# Mutating a minibinder against a Syntrophoarchaeum Roadblock/LAMTOR2 protein

The target is a Roadblock/LAMTOR2 domain-containing protein from Syntrophoarchaeum.

Target sequence: MDLKEIKNILMDIHESIGEKSLGLAVGTIDGEVVVGTETAGKEFDAEIAVQGFSKALKDGKNIFNELDAGDLMYVMMASSEKIGLVMPVGERYLLGLAARWGLNLRRAMFEMRIAQNHLAEPLYG

Starting minibinder: MSKLEKLFKAVEEVPDVNERGKKAMELADEIMANPEEYKDDPKLDEIQDSLVEILMEMDRANA

Backbone model:
């Protein structure tokens, strides 16, 4: 597992999304943080976020399995102030973004989907 | 038609869903590696969205 490469991938997404990004993290599906973006003084706590992202992925997978609806591809969550976007990375990890409204959501989805491909080797290889 | 639009059209025309996804990933990597070349293209956001759709189509086909 190459933590520096993972961290660099996350920081690049965070910077590309810009000021609306609160932070990103890679974690296990069981809710343990692997790496999070360094965001000082902030509305992003990687430990809390990964716990929530893990639960969201597990519940989403269970719902679609119960409905015989195929594999969960991602979860998007929105509150009045914030957006969460979570994708599985293989069977054991997740990639999550926390952001404010007004972000370029097309760019965020693009960056995260591309990152799914690039995270496989540093996580599994 | 811009360079980016020409590159995307070539991807969009690939008939096989897995080869189209592979080509979409290659173009996505080109965009990310060359931001000064593509960042000001007025179609960039639309093309990025379309590349995600192509990749997700491949994901569904292989699910």

All structures and binding outcomes here are computational predictions, and none has been measured.

## Met56Asn

Met56, on the binder's third helix, rests against the target's Met73 and Tyr74. With asparagine in its place, the variant ranks worse than the starting design, which remains the baseline. No reliable bound arrangement emerges, so we have no new contacts to read, but a short polar amide is probably a poor partner for these largely nonpolar side chains.

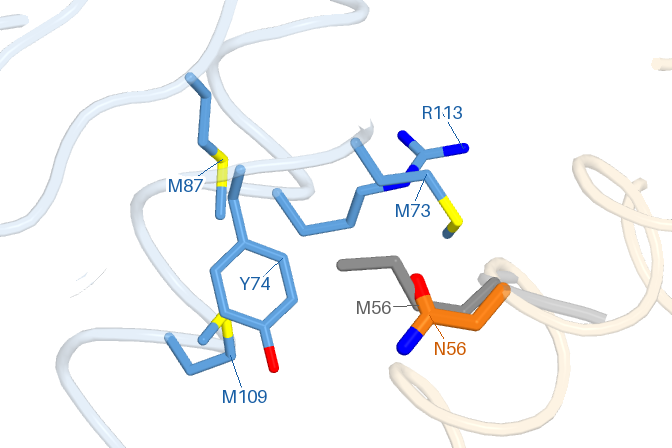
Met56Asn laid onto the earlier design's pose near target Met73, Tyr74 and Met109, with the old side chain gray, the new one orange and target residues blue. Here and below, any dashes link polar atoms that lie close in one sampled model; the text goes by what most predictions agree on, which may be fewer bonds.

## Met25Gln and Leu51Trp

Met25, on the binder's second helix, lies against target Ile114, Asn117 and His118, while Leu51 on the third touches target Phe110. Changing them to glutamine and tryptophan is predicted to be very damaging, and the model cannot place the binder with confidence. Glutamine may weaken a hydrophobic contact, or tryptophan may be too bulky; the pair does not tell us which.

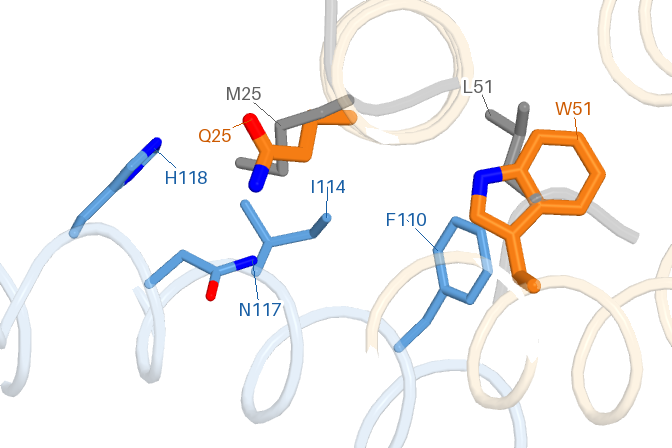
Met25Gln and Leu51Trp, with target Phe110, Ile114, Asn117 and His118.

## Gln48Lys and Asp49Trp

These neighbors on the third helix meet one target helix, Gln48 at Phe110 and Asp49 at Arg106. The variant with lysine and tryptophan ranks far better and becomes the baseline.

Trp49 keeps the Arg106 contact and extends to target Met109. Lys48 still lies on Phe110, although it brings a positive charge near target Arg107, and binder Leu51 loses touch with Phe110. The broad indole ring plausibly buries more surface than aspartate could, but the gain belongs to the two mutations together.

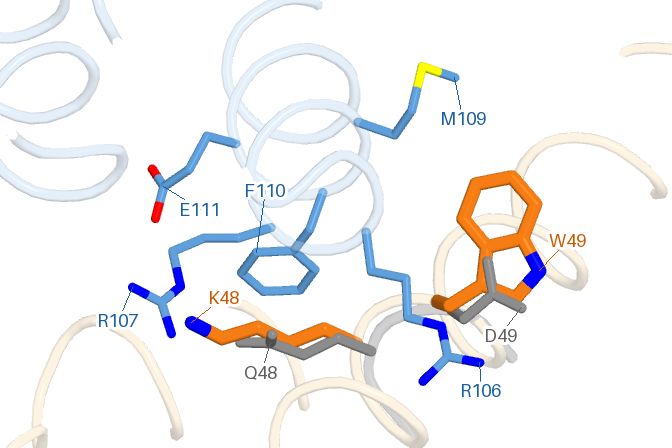
Gln48Lys and Asp49Trp, with target Arg106, Arg107, Met109, Phe110 and Glu111.

## Ala28Met and Met32Val

Ala28 and Met32 sit a turn apart on the second helix, both against target Phe110 and Ile114. Enlarging the first to methionine while shortening the second to valine is predicted to destabilize the complex severely, and leaves the binder's placement uncertain. An alanine already touching the target probably has little room to grow, though the β-branched valine, a weaker helix former, could also contribute.

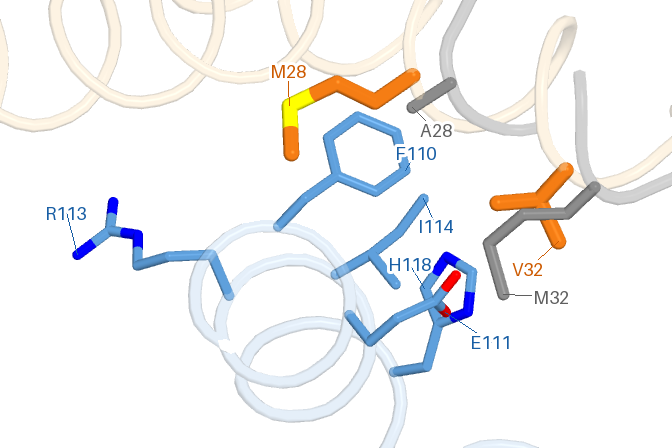
Ala28Met and Met32Val, with target Phe110, Glu111, Ile114 and His118.

## Leu55Met and Met56Leu

On the third helix, Leu55 leans on target Arg113, and Met56 on Met73 and Tyr74. Swapping the two binder residues gives what is expected to be a much weaker binder, with no dependable model of the complex. The composition is unchanged, which suggests that side-chain shape matters at one or both positions, beyond simply being hydrophobic.

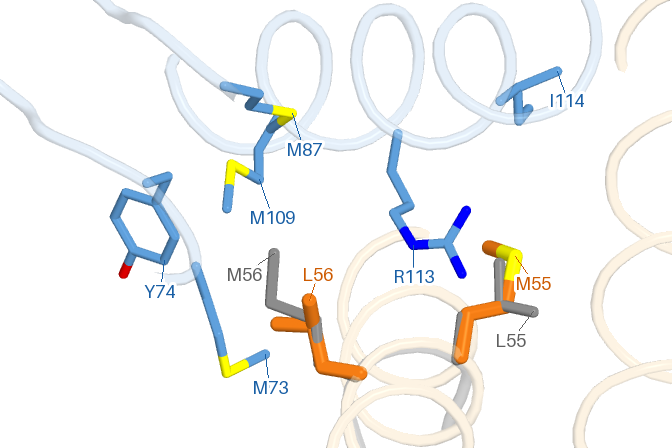
Leu55Met and Met56Leu, with target Met73, Tyr74, Met109 and Arg113.

## Val52Phe

Val52, midway along the third helix, touches target Phe110 in the baseline. Phenylalanine here is predicted to be helpful, and we carry it forward.

The ring reaches across Met109, Phe110 and Arg113. Elsewhere in the binder, Leu51 regains its contact with Phe110 and Met32 loses its own. The wider coverage may account for the gain in this background, though the shifts around it could matter as well.

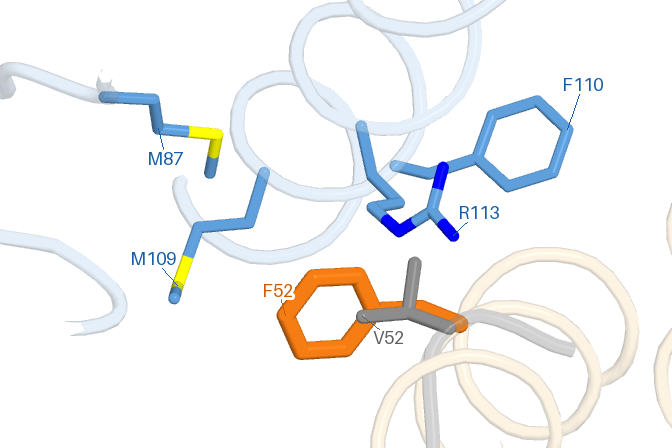
Val52Phe, with target Met87, Met109, Phe110 and Arg113.

## Met56Asp

Binder Met56 now rests on Met73, in a target loop. Replacing it with aspartate ranks worse, so methionine stays. Asp56 only grazes Met73 and Tyr74. Like asparagine, it seems too short and polar to cover this patch.

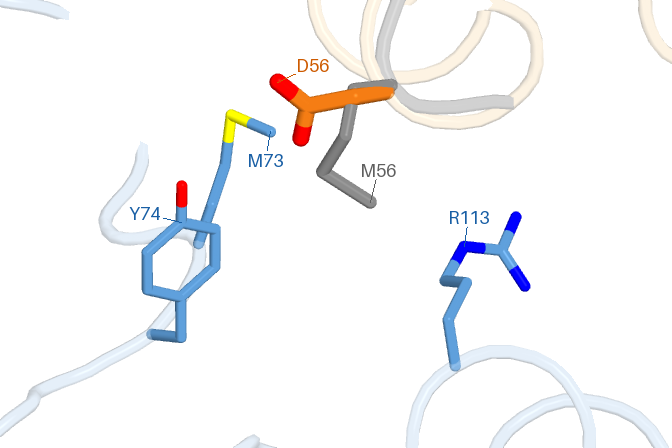
Met56Asp, with target Met73, Tyr74 and Arg113.

## Asp45Gln and Lys48Met

Asp45, early in the third helix, hydrogen-bonds to target Asn104 and forms a salt bridge with Arg107. Lys48 lies over Phe110, close to Arg107, and in this baseline pairs with target Glu111. Neutralizing them to glutamine and methionine is predicted to be strongly harmful.

Gln45 preserves the hydrogen bond and Met48 contacts Arg107 and Phe110, but both salt bridges disappear. Binder Met32 also shifts from Ile114 to Phe110 and Glu111. Lost charge pairing is a reasonable explanation, although we cannot assign it to either position.

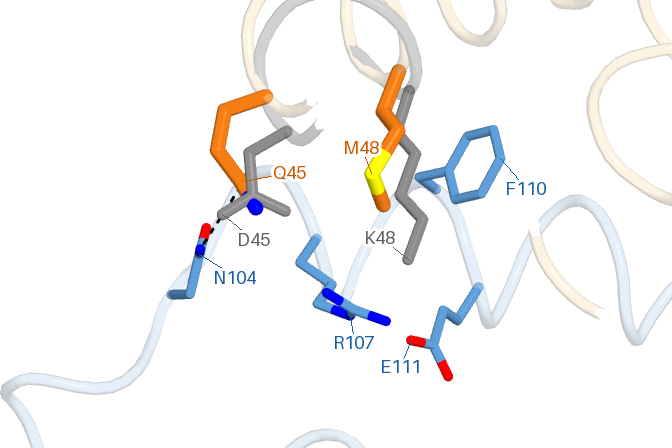
Asp45Gln and Lys48Met, with target Asn104, Arg107, Phe110 and Glu111.

## Lys48Arg and Trp49Val

Here arginine replaces the lysine that contacts target Phe110 and Glu111, and valine replaces the tryptophan spanning Arg106 and Met109. The variant ranks far worse than the baseline.

Val49 holds Arg106 but falls short of Met109. Arg48 touches Phe110 and the like-charged Arg107 without bridging to Glu111, and binder Asp45 loses its hydrogen bond to Asn104. This fits a need for a large side chain at 49, but the arginine may share the blame.

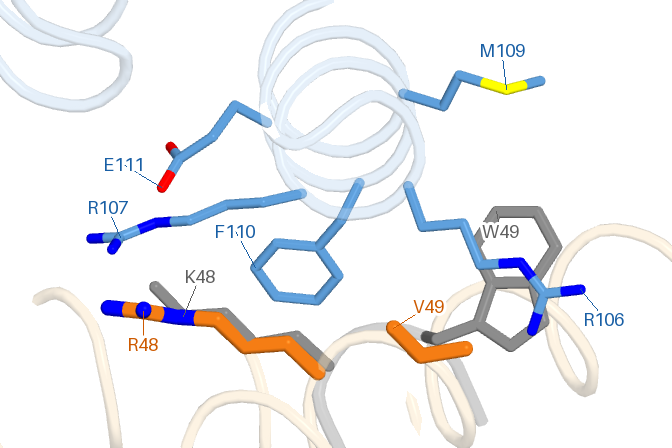
Lys48Arg and Trp49Val, with target Arg106, Arg107, Met109, Phe110 and Glu111.

## Lys6Glu and Met32Lys

Lys6, on the binder's first helix, has no consistent contact with the target, while Met32 on the second touches Ile114. Introducing glutamate at 6 and lysine at 32 is predicted to be advantageous, and both enter the baseline.

Lys32 gives up Ile114 and forms salt bridges with target Asp12 and Glu111, a natural job for a long, positively charged side chain. Glu6 stays off the interface. That makes Lys32 the likelier cause, though an indirect effect of Glu6 is not excluded.

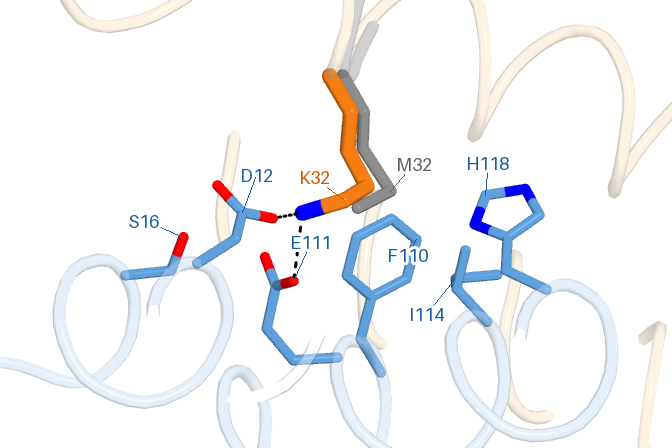
Met32Lys, with target Asp12, Ser16, Phe110, Glu111 and Ile114.

## Lys48Val

Binder Lys48 still combines a contact with Phe110, attraction to Glu111 and an awkward proximity to Arg107. Valine is predicted to be tolerated, ranking about level with the baseline, which keeps its lysine.

Val48 retains only Phe110. Binder Lys32 settles against Phe110 and Glu111, and Asp45 loses its salt bridge to Arg107. Lost attraction may be offset by relieved repulsion and the added contacts. Neither salt bridge looks indispensable here, which cautions against blaming the Asp45Gln and Lys48Met result on charge alone.

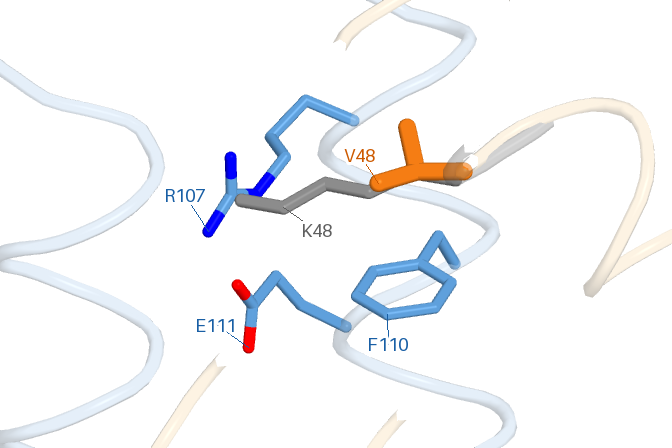
Lys48Val, with target Arg107, Phe110 and Glu111.

## Phe52Val

Binder Phe52 covers target Met109, Phe110 and Arg113, and this mutation restores the original valine. The reversion is predicted to be harmless, with no clear gain either, so Phe52 is kept.

Val52 touches Met109 and Phe110 but not Arg113. Binder Lys32 picks up Phe110 and Met56 picks up Met109, while the contacts of Lys48 with Glu111 and Leu51 with Phe110 go. Neighbors may be compensating, and the ring's earlier advantage appears to depend on context.

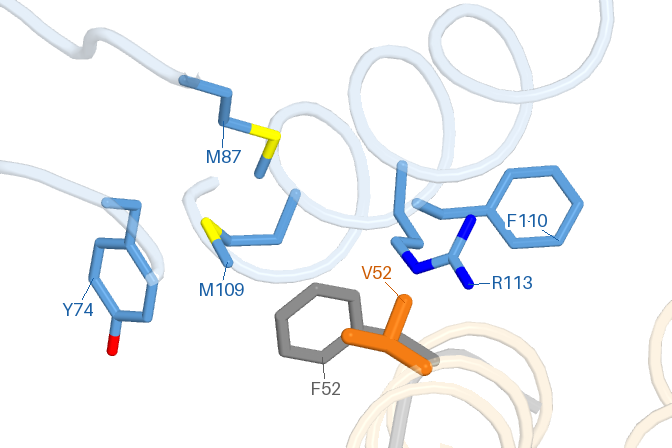
Phe52Val, with target Tyr74, Met87, Met109, Phe110 and Arg113.

## Asp45Val and Leu51Ala

On the third helix, Asp45 engages target Asn104 and Arg107, and Leu51 touches Phe110. With valine and alanine in their places, we expect a far weaker binder, and the model finds no convincing way to dock it. Valine cannot make aspartate's polar bonds, and alanine removes bulk that may support both the interface and the binder's fold. Either could be responsible.

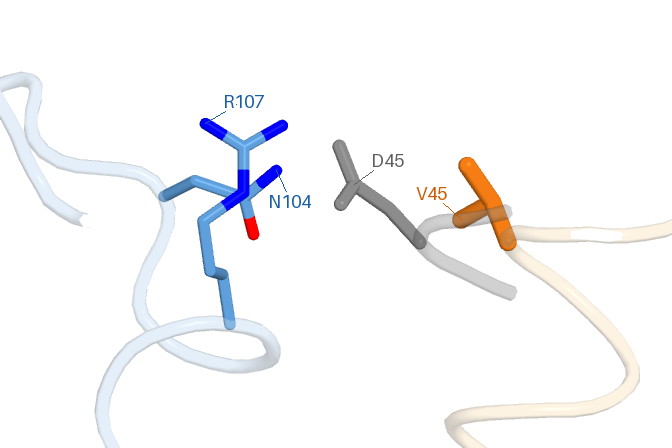
Asp45Val, with target Asn104 and Arg107.

## Ala28His

The methyl group of Ala28, on the second helix, meets target Phe110 and Ile114. Histidine here is predicted to destabilize the complex badly, and no trustworthy placement results. This time position 28 changes alone, and together with the earlier variant containing Met28, it suggests a space too tight for a large side chain.

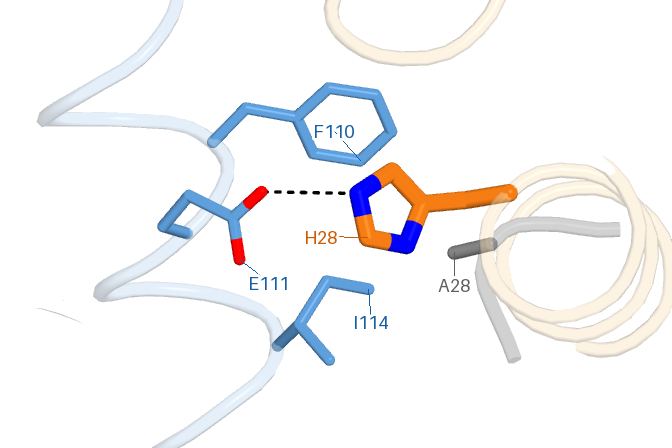
Ala28His, with target Phe110, Glu111 and Ile114.

## Arg60His

Arg60, near the end of the third helix, lies along target Met73. The histidine variant ranks worse and is not kept. His60 hardly reaches Met73, and binder Phe52 loses Phe110 as Lys32 gains it. Shorter reach may contribute, as may losing the positive charge.

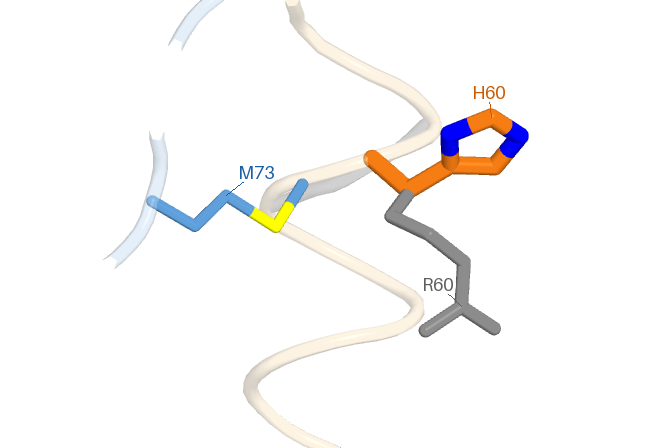
Arg60His, with target Met73.

## Arg60Met

Methionine now replaces the same arginine beside target Met73. This mutation is predicted to be harmful, and Arg60 stays. Met60 maintains the Met73 contact, so the contacts do not explain the drop. Both replacements remove a positive charge, which hints at an electrostatic role, though no salt bridge to the target is seen.

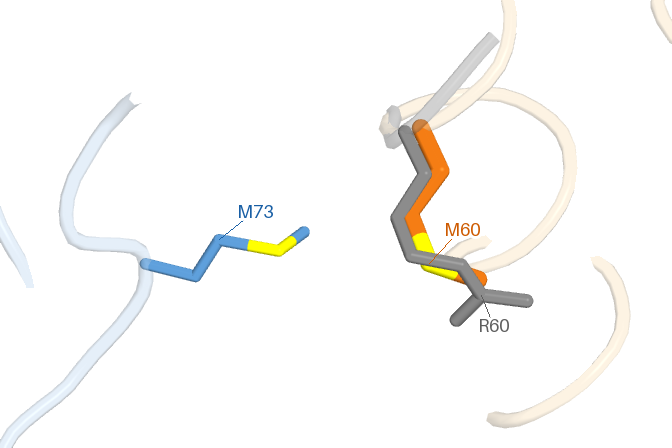
Arg60Met, with target Met73.

## The final design and what the target favors

The best design carries Lys6Glu, Met32Lys, Gln48Lys, Asp49Trp and Val52Phe. It ranks far better than the start, and its interface is predicted with confidence.

Final sequence: MSKLEELFKAVEEVPDVNERGKKAMELADEIKANPEEYKDDPKLDEIKWSLFEILMEMDRANA

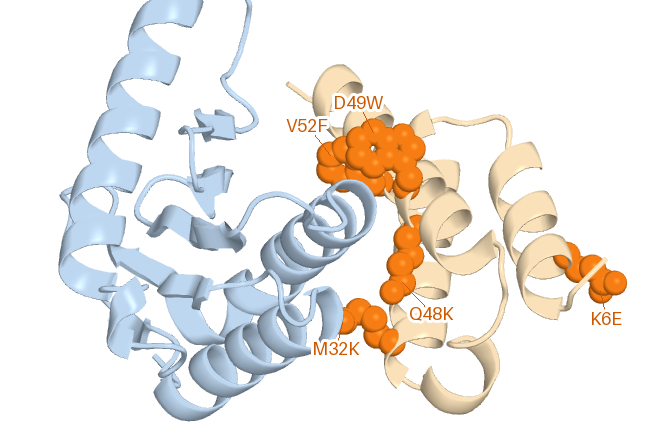
The final complex, with the target pale blue, the binder pale orange and the side chains that differ from the start as orange spheres.

The predictions favor a binder whose second and third helices cover the target's Met109, Phe110 and Ile114 with closely fitted nonpolar groups. That means a small residue at binder position 28, probably a large aromatic at 49, and phenylalanine or, in the final background, valine at 52. Met25, Leu51 and Leu55 are best kept, although each was changed only alongside another mutation. Toward target Met73, methionine at 56 and arginine at 60 are preferred.

Around this center, the favored design pairs Lys32 with target Asp12 and Glu111, and Asp45 with Asn104 and Arg107. Its Asp29 bonds to His118 and Asp59 to Arg113, though neither was varied. Position 48 accepts lysine or valine against Phe110. The predictions argue against bulk at 28, short polar residues at 56 and replacing Arg60, and against the paired changes that remove Asp45 or Trp49.